# Recognizing an acidic face of a DUF5619 protein

A surface rich in carboxylates is comfortable in water, and a binder that covers it must repay the cost of displacing that water. This site on a DUF5619 domain-containing protein from Eubacteriales mixes such acids with lysines and aromatic rings.

Target sequence: MKAPKEIASKAERYEELKKEIDTLYEELEEFANANGFEDFWINGFGVSQEPNGEEQFNGEYCDQWMRGEDSGDGIYYYPIEGSTQYFWIAYAF

Starting minibinder, 84 residues: SERELRRKKVRFLLIAKEVLREGKYETEDEFRRLLRERVVEKGIPLDDEMLDWIDRASEIVGEELEKGSVTYEIRQRLFDAFLN

In silico complex, binder last:
């Protein structure tokens, strides 16, 4: 059975979206590196309504890093101007 | 310790990420060479552990290149192999 043209078209769009994600990831990573995450591995980015934990509201380094821990994982939250949402960076060190 | 090992892995993966972003390779062997050179440039000794990590990362990149993966997919697979 040959693949229907409609399915092939969706697969082509799927591939295009993967390339767009790659480009956006690089742009967001450049922002993160310029803002103190150059020495961290970045697990991902996103937008959410609520941050986890109160210490993320300070706009500082991750709580584990600020306590001088050797390694860890965390999420750093930035308030978004004019929004009730937060941009977040998930990282490992 | 486990924490010291994890930090070494993060440092290594950041070097691999630099080579990935530059994209000056078309094959696993080219990636391996560039990664080895970059590790040496960073002043890291090429002991048995580091050579193993270079080989492991390069094999992953080689496999993903054959699949036509985008860089984001390669990054995720490297994370899973070393830190997850």
């Amino acid at each position: 059975m040959k693949a229907p043209k409609e399915i092939a078209s969706k697969a082509e769009r799927y591939e295009e979206l993967k390339k767009e994600i790659d480009t956006l990831y690089e742009e967001l990573e450049e922002f993160a590196n310029a803002n103190g995450f150059e020495d961290f591995w970045i697990n991902g980015f996103g937008v959410s309504q609520e941050p986890n934990g109160e210490e993320q509201f300070n706009g500082e380094y991750c709580d584990q890093w600020m306590r001088g821990e050797d390694s860890g994982d965390g999420i750093y939250y930035y308030p978004i101007e004019g929004s009730t949402q937060y941009f977040w960076i998930a990282y490992a060190f | 310790s486990e924490r010291e090992l994890r930090r070494k892995k993060v440092r290594f993966l950041l070097i691999a990420k630099e080579v990935l972003r530059e994209g000056k390779y078309e094959t696993e062997d080219e990636f391996r060479r560039l990664l080895r050179e970059r590790v040496v440039e960073k002043g890291i000794p090429l002991d048995d552990e580091m050579l193993d990590w270079i080989d492991r990362a390069s094999e992953i990149v080689g496999e993903e290149l054959e699949k036509g993966s985008v860089t984001y997919e390669i990054r995720q697979r490297l994370f899973d192999a070393f830190l997850n």

All structures and outcomes here are computed predictions, untested by experiment.

The binder meets the target through helix 1, helix 4 and the loop preceding helix 4. Each candidate carries swaps in the binder and is compared with the working design, the best so far.

## Helix 1 and the start of helix 4

Valine 10 to isoleucine with leucine 13 to methionine reads as a gain in predicted affinity. On helix 1, Ile10 adds target Ala92 to valine's contact with target Phe93, while Met13 stays against target Trp41. Binder Leu14 also reaches target Phe40. Fuller nonpolar packing may explain the gain, though neither swap is isolated. Both are carried forward.

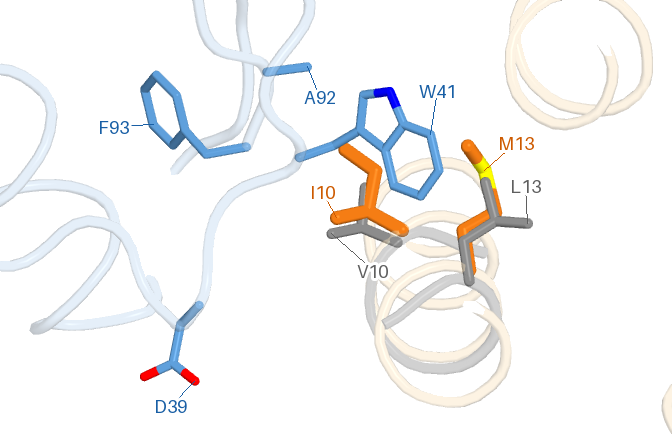
Valine 10 to isoleucine and leucine 13 to methionine near target Trp41, Ala92 and Phe93, with old side chains gray, new ones orange and target residues blue. Throughout, dashed lines are the polar contacts of just the one model drawn; the description keeps to bonds found in a majority of the models.

For threonine 71 to proline, modelled binding is on par with the working design. At the start of helix 4, a backbone hydrogen bond to target Asp22 gives way to packing, as proline has no amide hydrogen to donate. The swap is not kept.

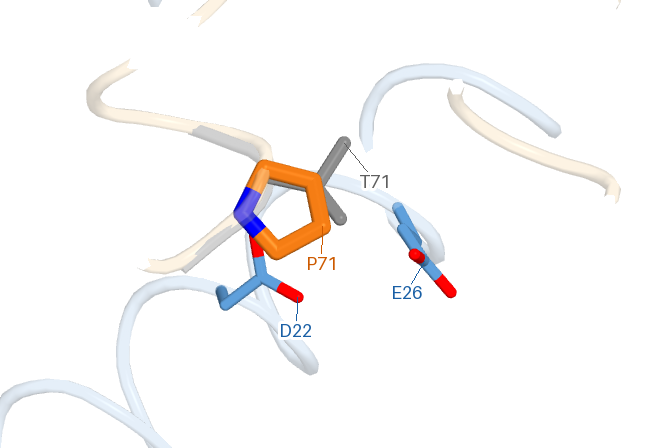
Threonine 71 to proline beside target Asp22 and Glu26.

Calculations indicate that isoleucine 10 to valine with arginine 21 to proline disfavors complex formation. Val10 gives up target Ala92, and Pro21 loses the salt bridge to target Glu30. Proline may also strain helix 1. Either swap could be responsible, and both are dropped.

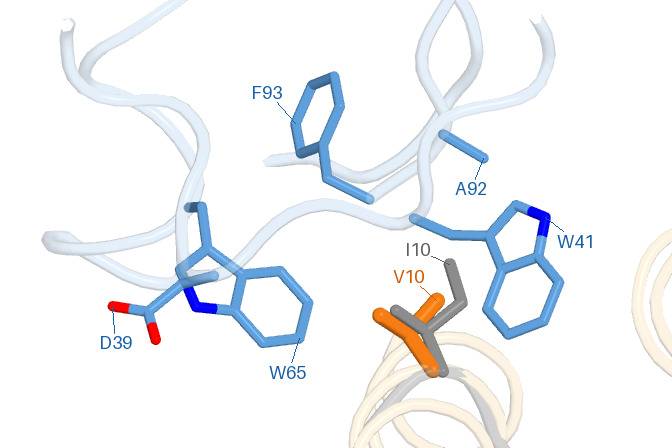
Isoleucine 10 to valine near target Trp41, Ala92 and Phe93.

## Along the target helix

Isoleucine 10 to lysine, leucine 14 to lysine, glutamate 73 to leucine and arginine 75 to methionine together make no real difference to predicted affinity. Lys14 and Leu73 find no steady partners, and salt bridges to target Lys18 and Glu29 disappear. The binder shifts, however, and its Gly68 backbone bonds to target Lys18, which may partly compensate. The working design stands.

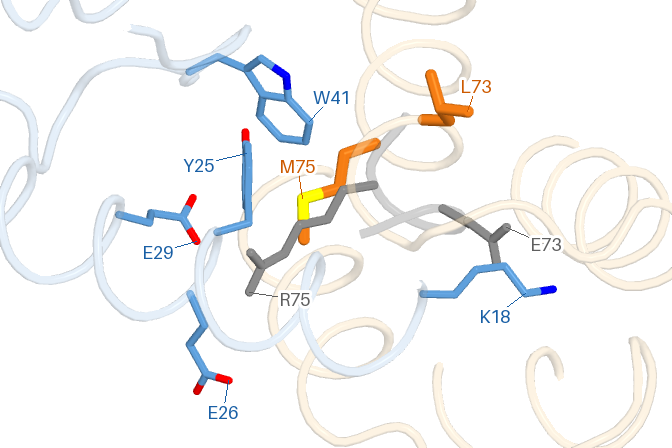
Arginine 75 to methionine and glutamate 73 to leucine near target Lys18, Glu29 and Trp41.

With valine 70 to tyrosine, tyrosine 72 to phenylalanine, arginine 75 to glutamine and phenylalanine 79 to leucine, modelled binding is far stronger than that of the working design. From the loop, Tyr70 adds a hydrogen bond to target Glu15 and lies against target Lys18. Phe72 retains tyrosine's contacts with target Ile21, Asp22 and Tyr25. Gln75 trades the salt bridge to target Glu29 for a hydrogen bond, and Leu79 keeps target Trp41 but leaves Asn43. A ring spread over the lysines' carbon chains is plausibly helpful, but the credit belongs to the group. All four are carried forward.

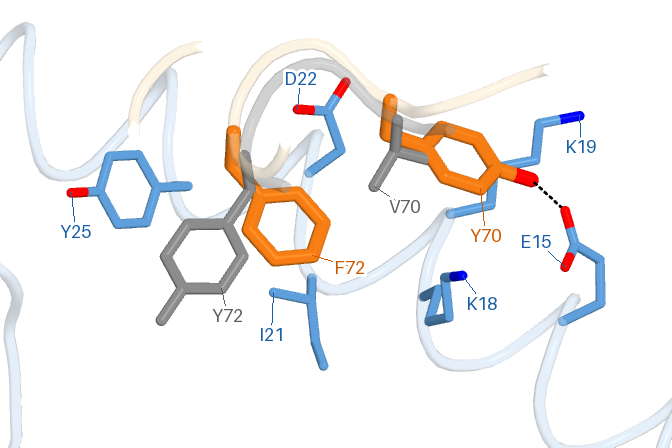
Tyrosine 72 to phenylalanine and valine 70 to tyrosine near target Glu15, Lys18, Asp22 and Tyr25.

## The acidic loop and the surroundings of target Trp41

Arginine 3 to glutamine, arginine 6 to lysine, arginine 7 to tyrosine and leucine 14 to methionine are calculated to disfavor the complex strongly. Met14 preserves leucine's contacts, and Lys6 still pairs with target Asp73. What vanishes are the arginines' hydrogen bonds to the target backbone at Trp65, Glu69, Asp70, Gly72 and Phe93, a likely source of the loss. None is kept.

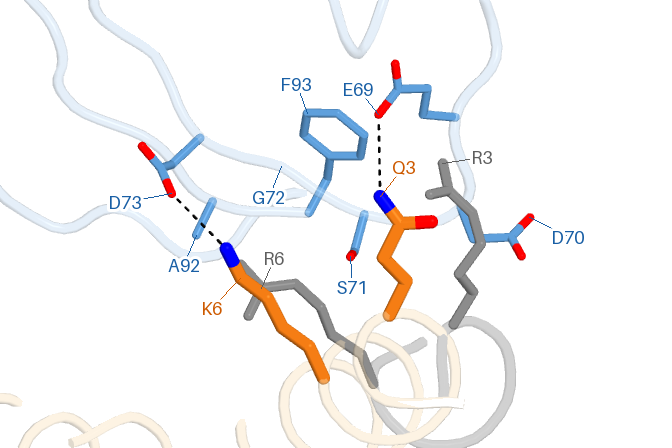
Arginine 6 to lysine and arginine 3 to glutamine near target Glu69, Ser71 and Asp73.

Arginine 7 to lysine with leucine 78 to methionine reads as little change in predicted affinity. Lys7 holds the backbone of target Asp70 but releases Trp65, while Met78 on helix 4 reaches target Trp41. Loss and gain may cancel, and neither swap is adopted.

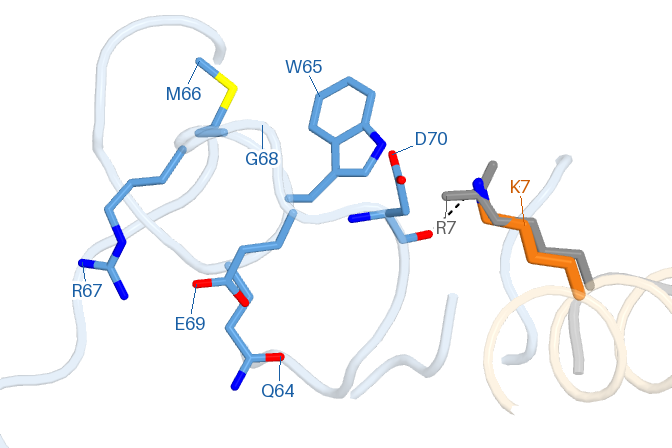
Arginine 7 to lysine beside target Trp65 and Asp70.

The candidate with threonine 71 to valine, phenylalanine 72 to tyrosine, glutamine 75 to arginine and leucine 79 to tyrosine is expected to bind more weakly than the working design. Tyr72 exchanges target Tyr25 for Lys18, and Arg75 lacks glutamine's bond to target Glu29. Val71 keeps its backbone bond, and Tyr79 gains target Asn43, apparently without making up the difference. The set is dropped.

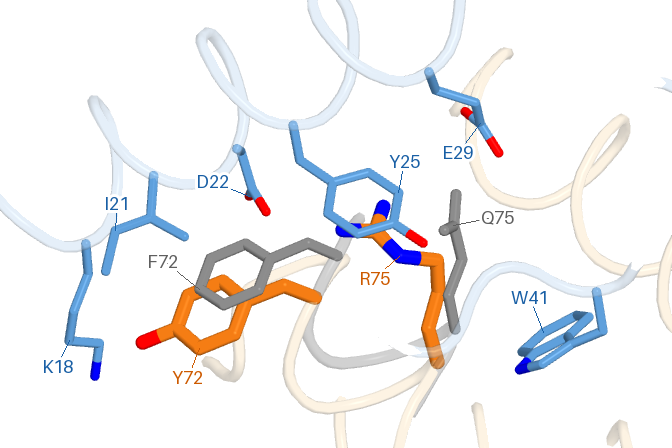
Phenylalanine 72 to tyrosine and glutamine 75 to arginine near target Tyr25, Glu29 and Trp41.

By calculation, leucine 14 to isoleucine disfavors association. Ile14 still touches target Asp39 and Phe40 but misses Trp41. The two side chains are isomers, so branching nearer the backbone probably gives a poorer fit to the indole. Leucine stays.

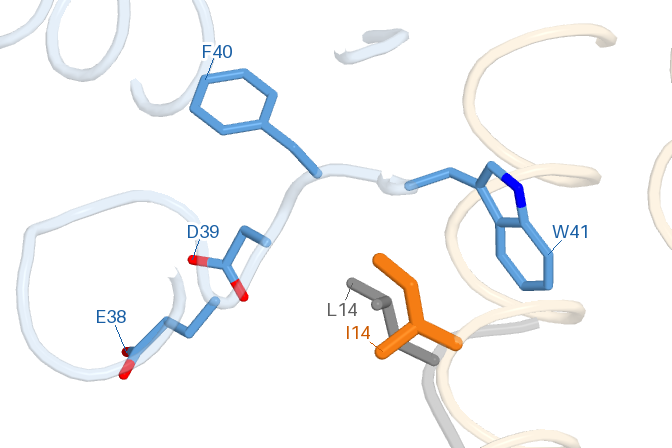
Leucine 14 to isoleucine beside target Asp39, Phe40 and Trp41.

Glutamine 76 to arginine leaves predicted affinity about where it is. Glutamine on helix 4 only grazes target Asn43, whereas arginine bonds to its backbone. That bond may just repay the cost of ordering a long side chain. The swap is set aside.

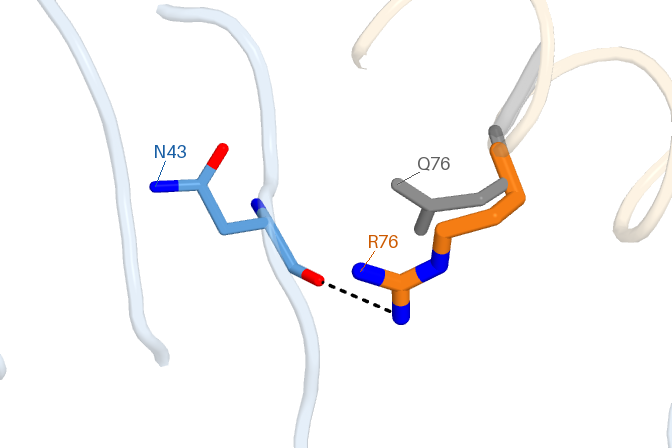
Glutamine 76 to arginine beside target Asn43.

## The charged ends of the interface

With arginine 7 to alanine, methionine 13 to leucine, lysine 17 to glutamate and tyrosine 70 to phenylalanine, predicted binding is far weaker than the working design's. No reliable arrangement of the complex emerges, so only the old contacts offer clues. The swaps remove groups that bond to target Trp65, Asp70 and Glu15, and put an acid where lysine pairs with target Glu29. All are discarded.

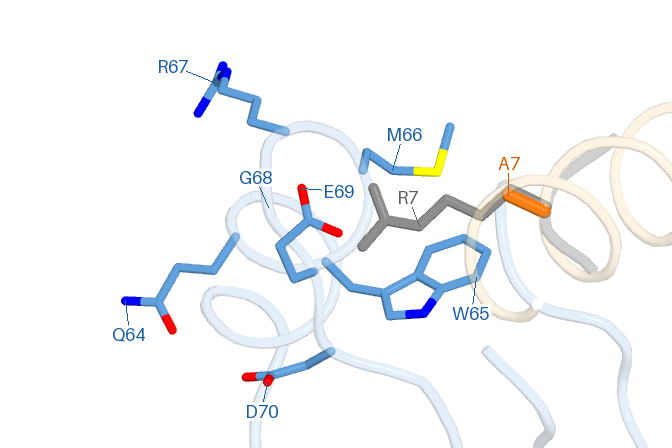
Arginine 7 to alanine, laid onto the earlier design's pose, near target Trp65 and Asp70.

Calculations indicate that glutamate 73 to tyrosine strongly disfavors the complex. The salt bridge from helix 4 to target Lys18 is lost, and the ring finds no lasting partner. Binder Arg7 also releases target Trp65. The charge pair seems valuable in this pose, although leucine here is tolerated in the earlier, shifted candidate. Glutamate stays.

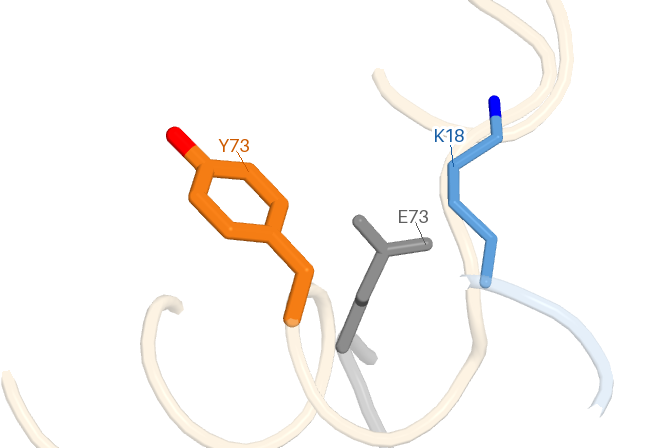
Glutamate 73 to tyrosine beside target Lys18.

Arginine 3 to isoleucine, arginine 6 to alanine, methionine 13 to leucine and glutamate 73 to aspartate read as a large loss in predicted affinity. The binder cannot be placed with confidence. Removing two arginines that grip the target backbone and shortening the acid that meets target Lys18 may loosen both ends at once. The working design is unchanged.

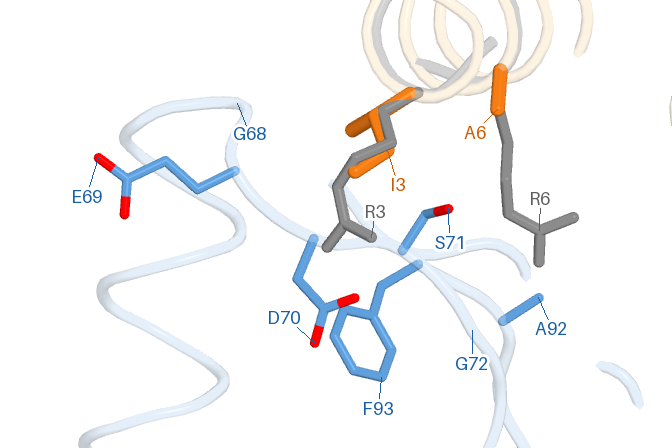
Arginine 3 to isoleucine and arginine 6 to alanine near target Glu69, Gly72 and Phe93.

For arginine 6 to lysine alone, modelled binding is weaker than that of the working design. Lysine retains the salt bridge to target Asp73 and the bond to target Gly72, but not the one to the Phe93 backbone. Binder Arg7 loses target Trp65 as well. Since charge is conserved, arginine's broader array of hydrogen bond donors probably matters. Arginine is retained.

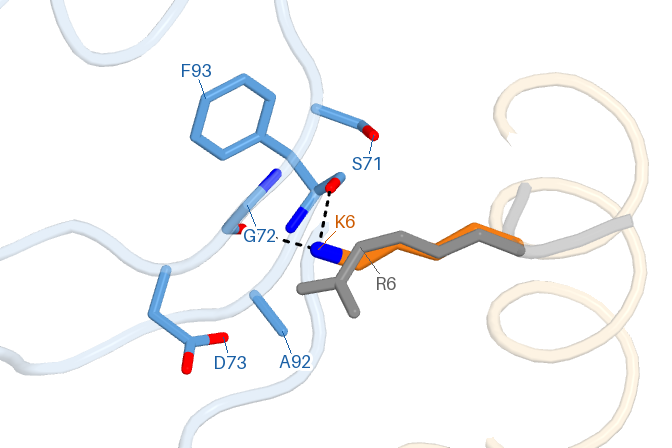
Arginine 6 to lysine beside target Gly72, Asp73 and Phe93.

Arginine 3 to lysine, arginine 6 to lysine, methionine 13 to leucine and tyrosine 70 to valine are computed to disfavor association heavily. Leu13 still meets target Trp41, but the lysines lose the bonds to the target backbone at Glu69, Gly72 and Phe93, and Val70 cannot bond to target Glu15. These losses plausibly add up, and the set is rejected.

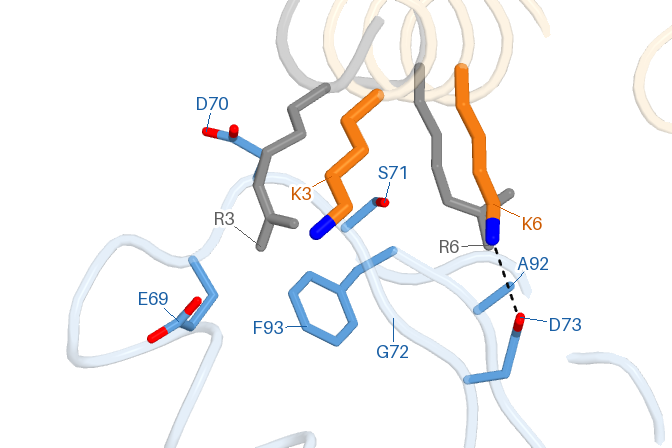
Arginines 6 and 3 to lysine near target Asp70, Ser71 and Asp73.

## Helix 4 at target Asp22

Threonine 71 to proline, now on the current working design, reads as a gain in predicted affinity. Packing against target Asp22 again replaces the backbone hydrogen bond, and binder Leu79 picks up target Asn43. Proline often suits a helix's first turn. Because the same swap is neutral earlier, its benefit probably depends on the intervening changes, perhaps the flanking Tyr70 and Phe72, though the contacts do not settle this. The swap is kept.

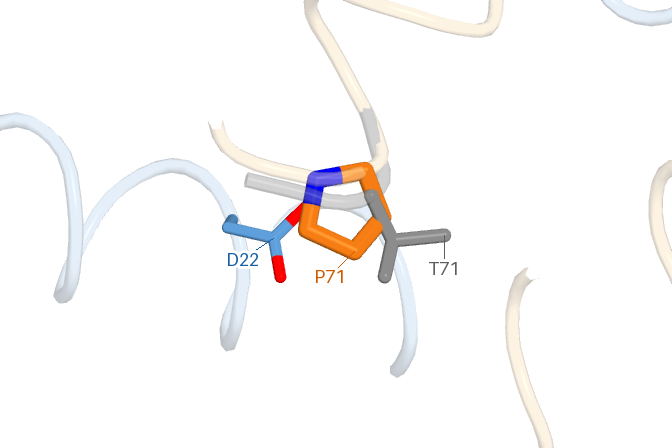
Threonine 71 to proline beside target Asp22.

## The interface as a whole

This last candidate is the best overall and is predicted to bind far better than the starting design. It carries Ile10, Met13, Tyr70, Pro71, Phe72, Gln75 and Leu79.

Final sequence: SERELRRKKIRFMLIAKEVLREGKYETEDEFRRLLRERVVEKGIPLDDEMLDWIDRASEIVGEELEKGSYPFEIQQRLLDAFLN

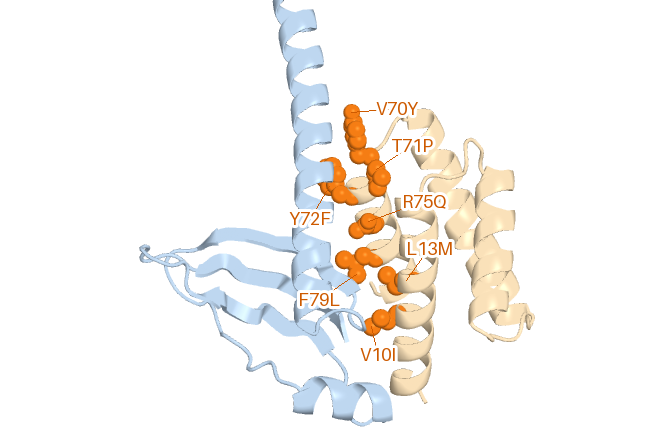
The final complex, with the target pale blue, the binder pale orange and side chains that differ from the start as orange spheres.

The predictions favor a nonpolar center with polar anchors at both ends. In the center, binder Ile10 covers target Ala92 and Phe93, while Met13, Leu14, Leu78 and Leu79 surround target Trp41. At one end, binder position 6 does best as arginine, bonding to the target backbone and Asp73. Arg7 also grips backbone, though lysine there is tolerated alongside Met78.

Along the target helix, the favored combination is aromatic rings at binder positions 70 and 72 with proline between them, Glu73 facing target Lys18, and Lys17 and Gln75 facing target Glu29. The predictions argue against replacing several of helix 1's early arginines together, placing isoleucine at 14 or putting tyrosine at 73. Matching a side chain's charge or size does not ensure that it reaches the same partners.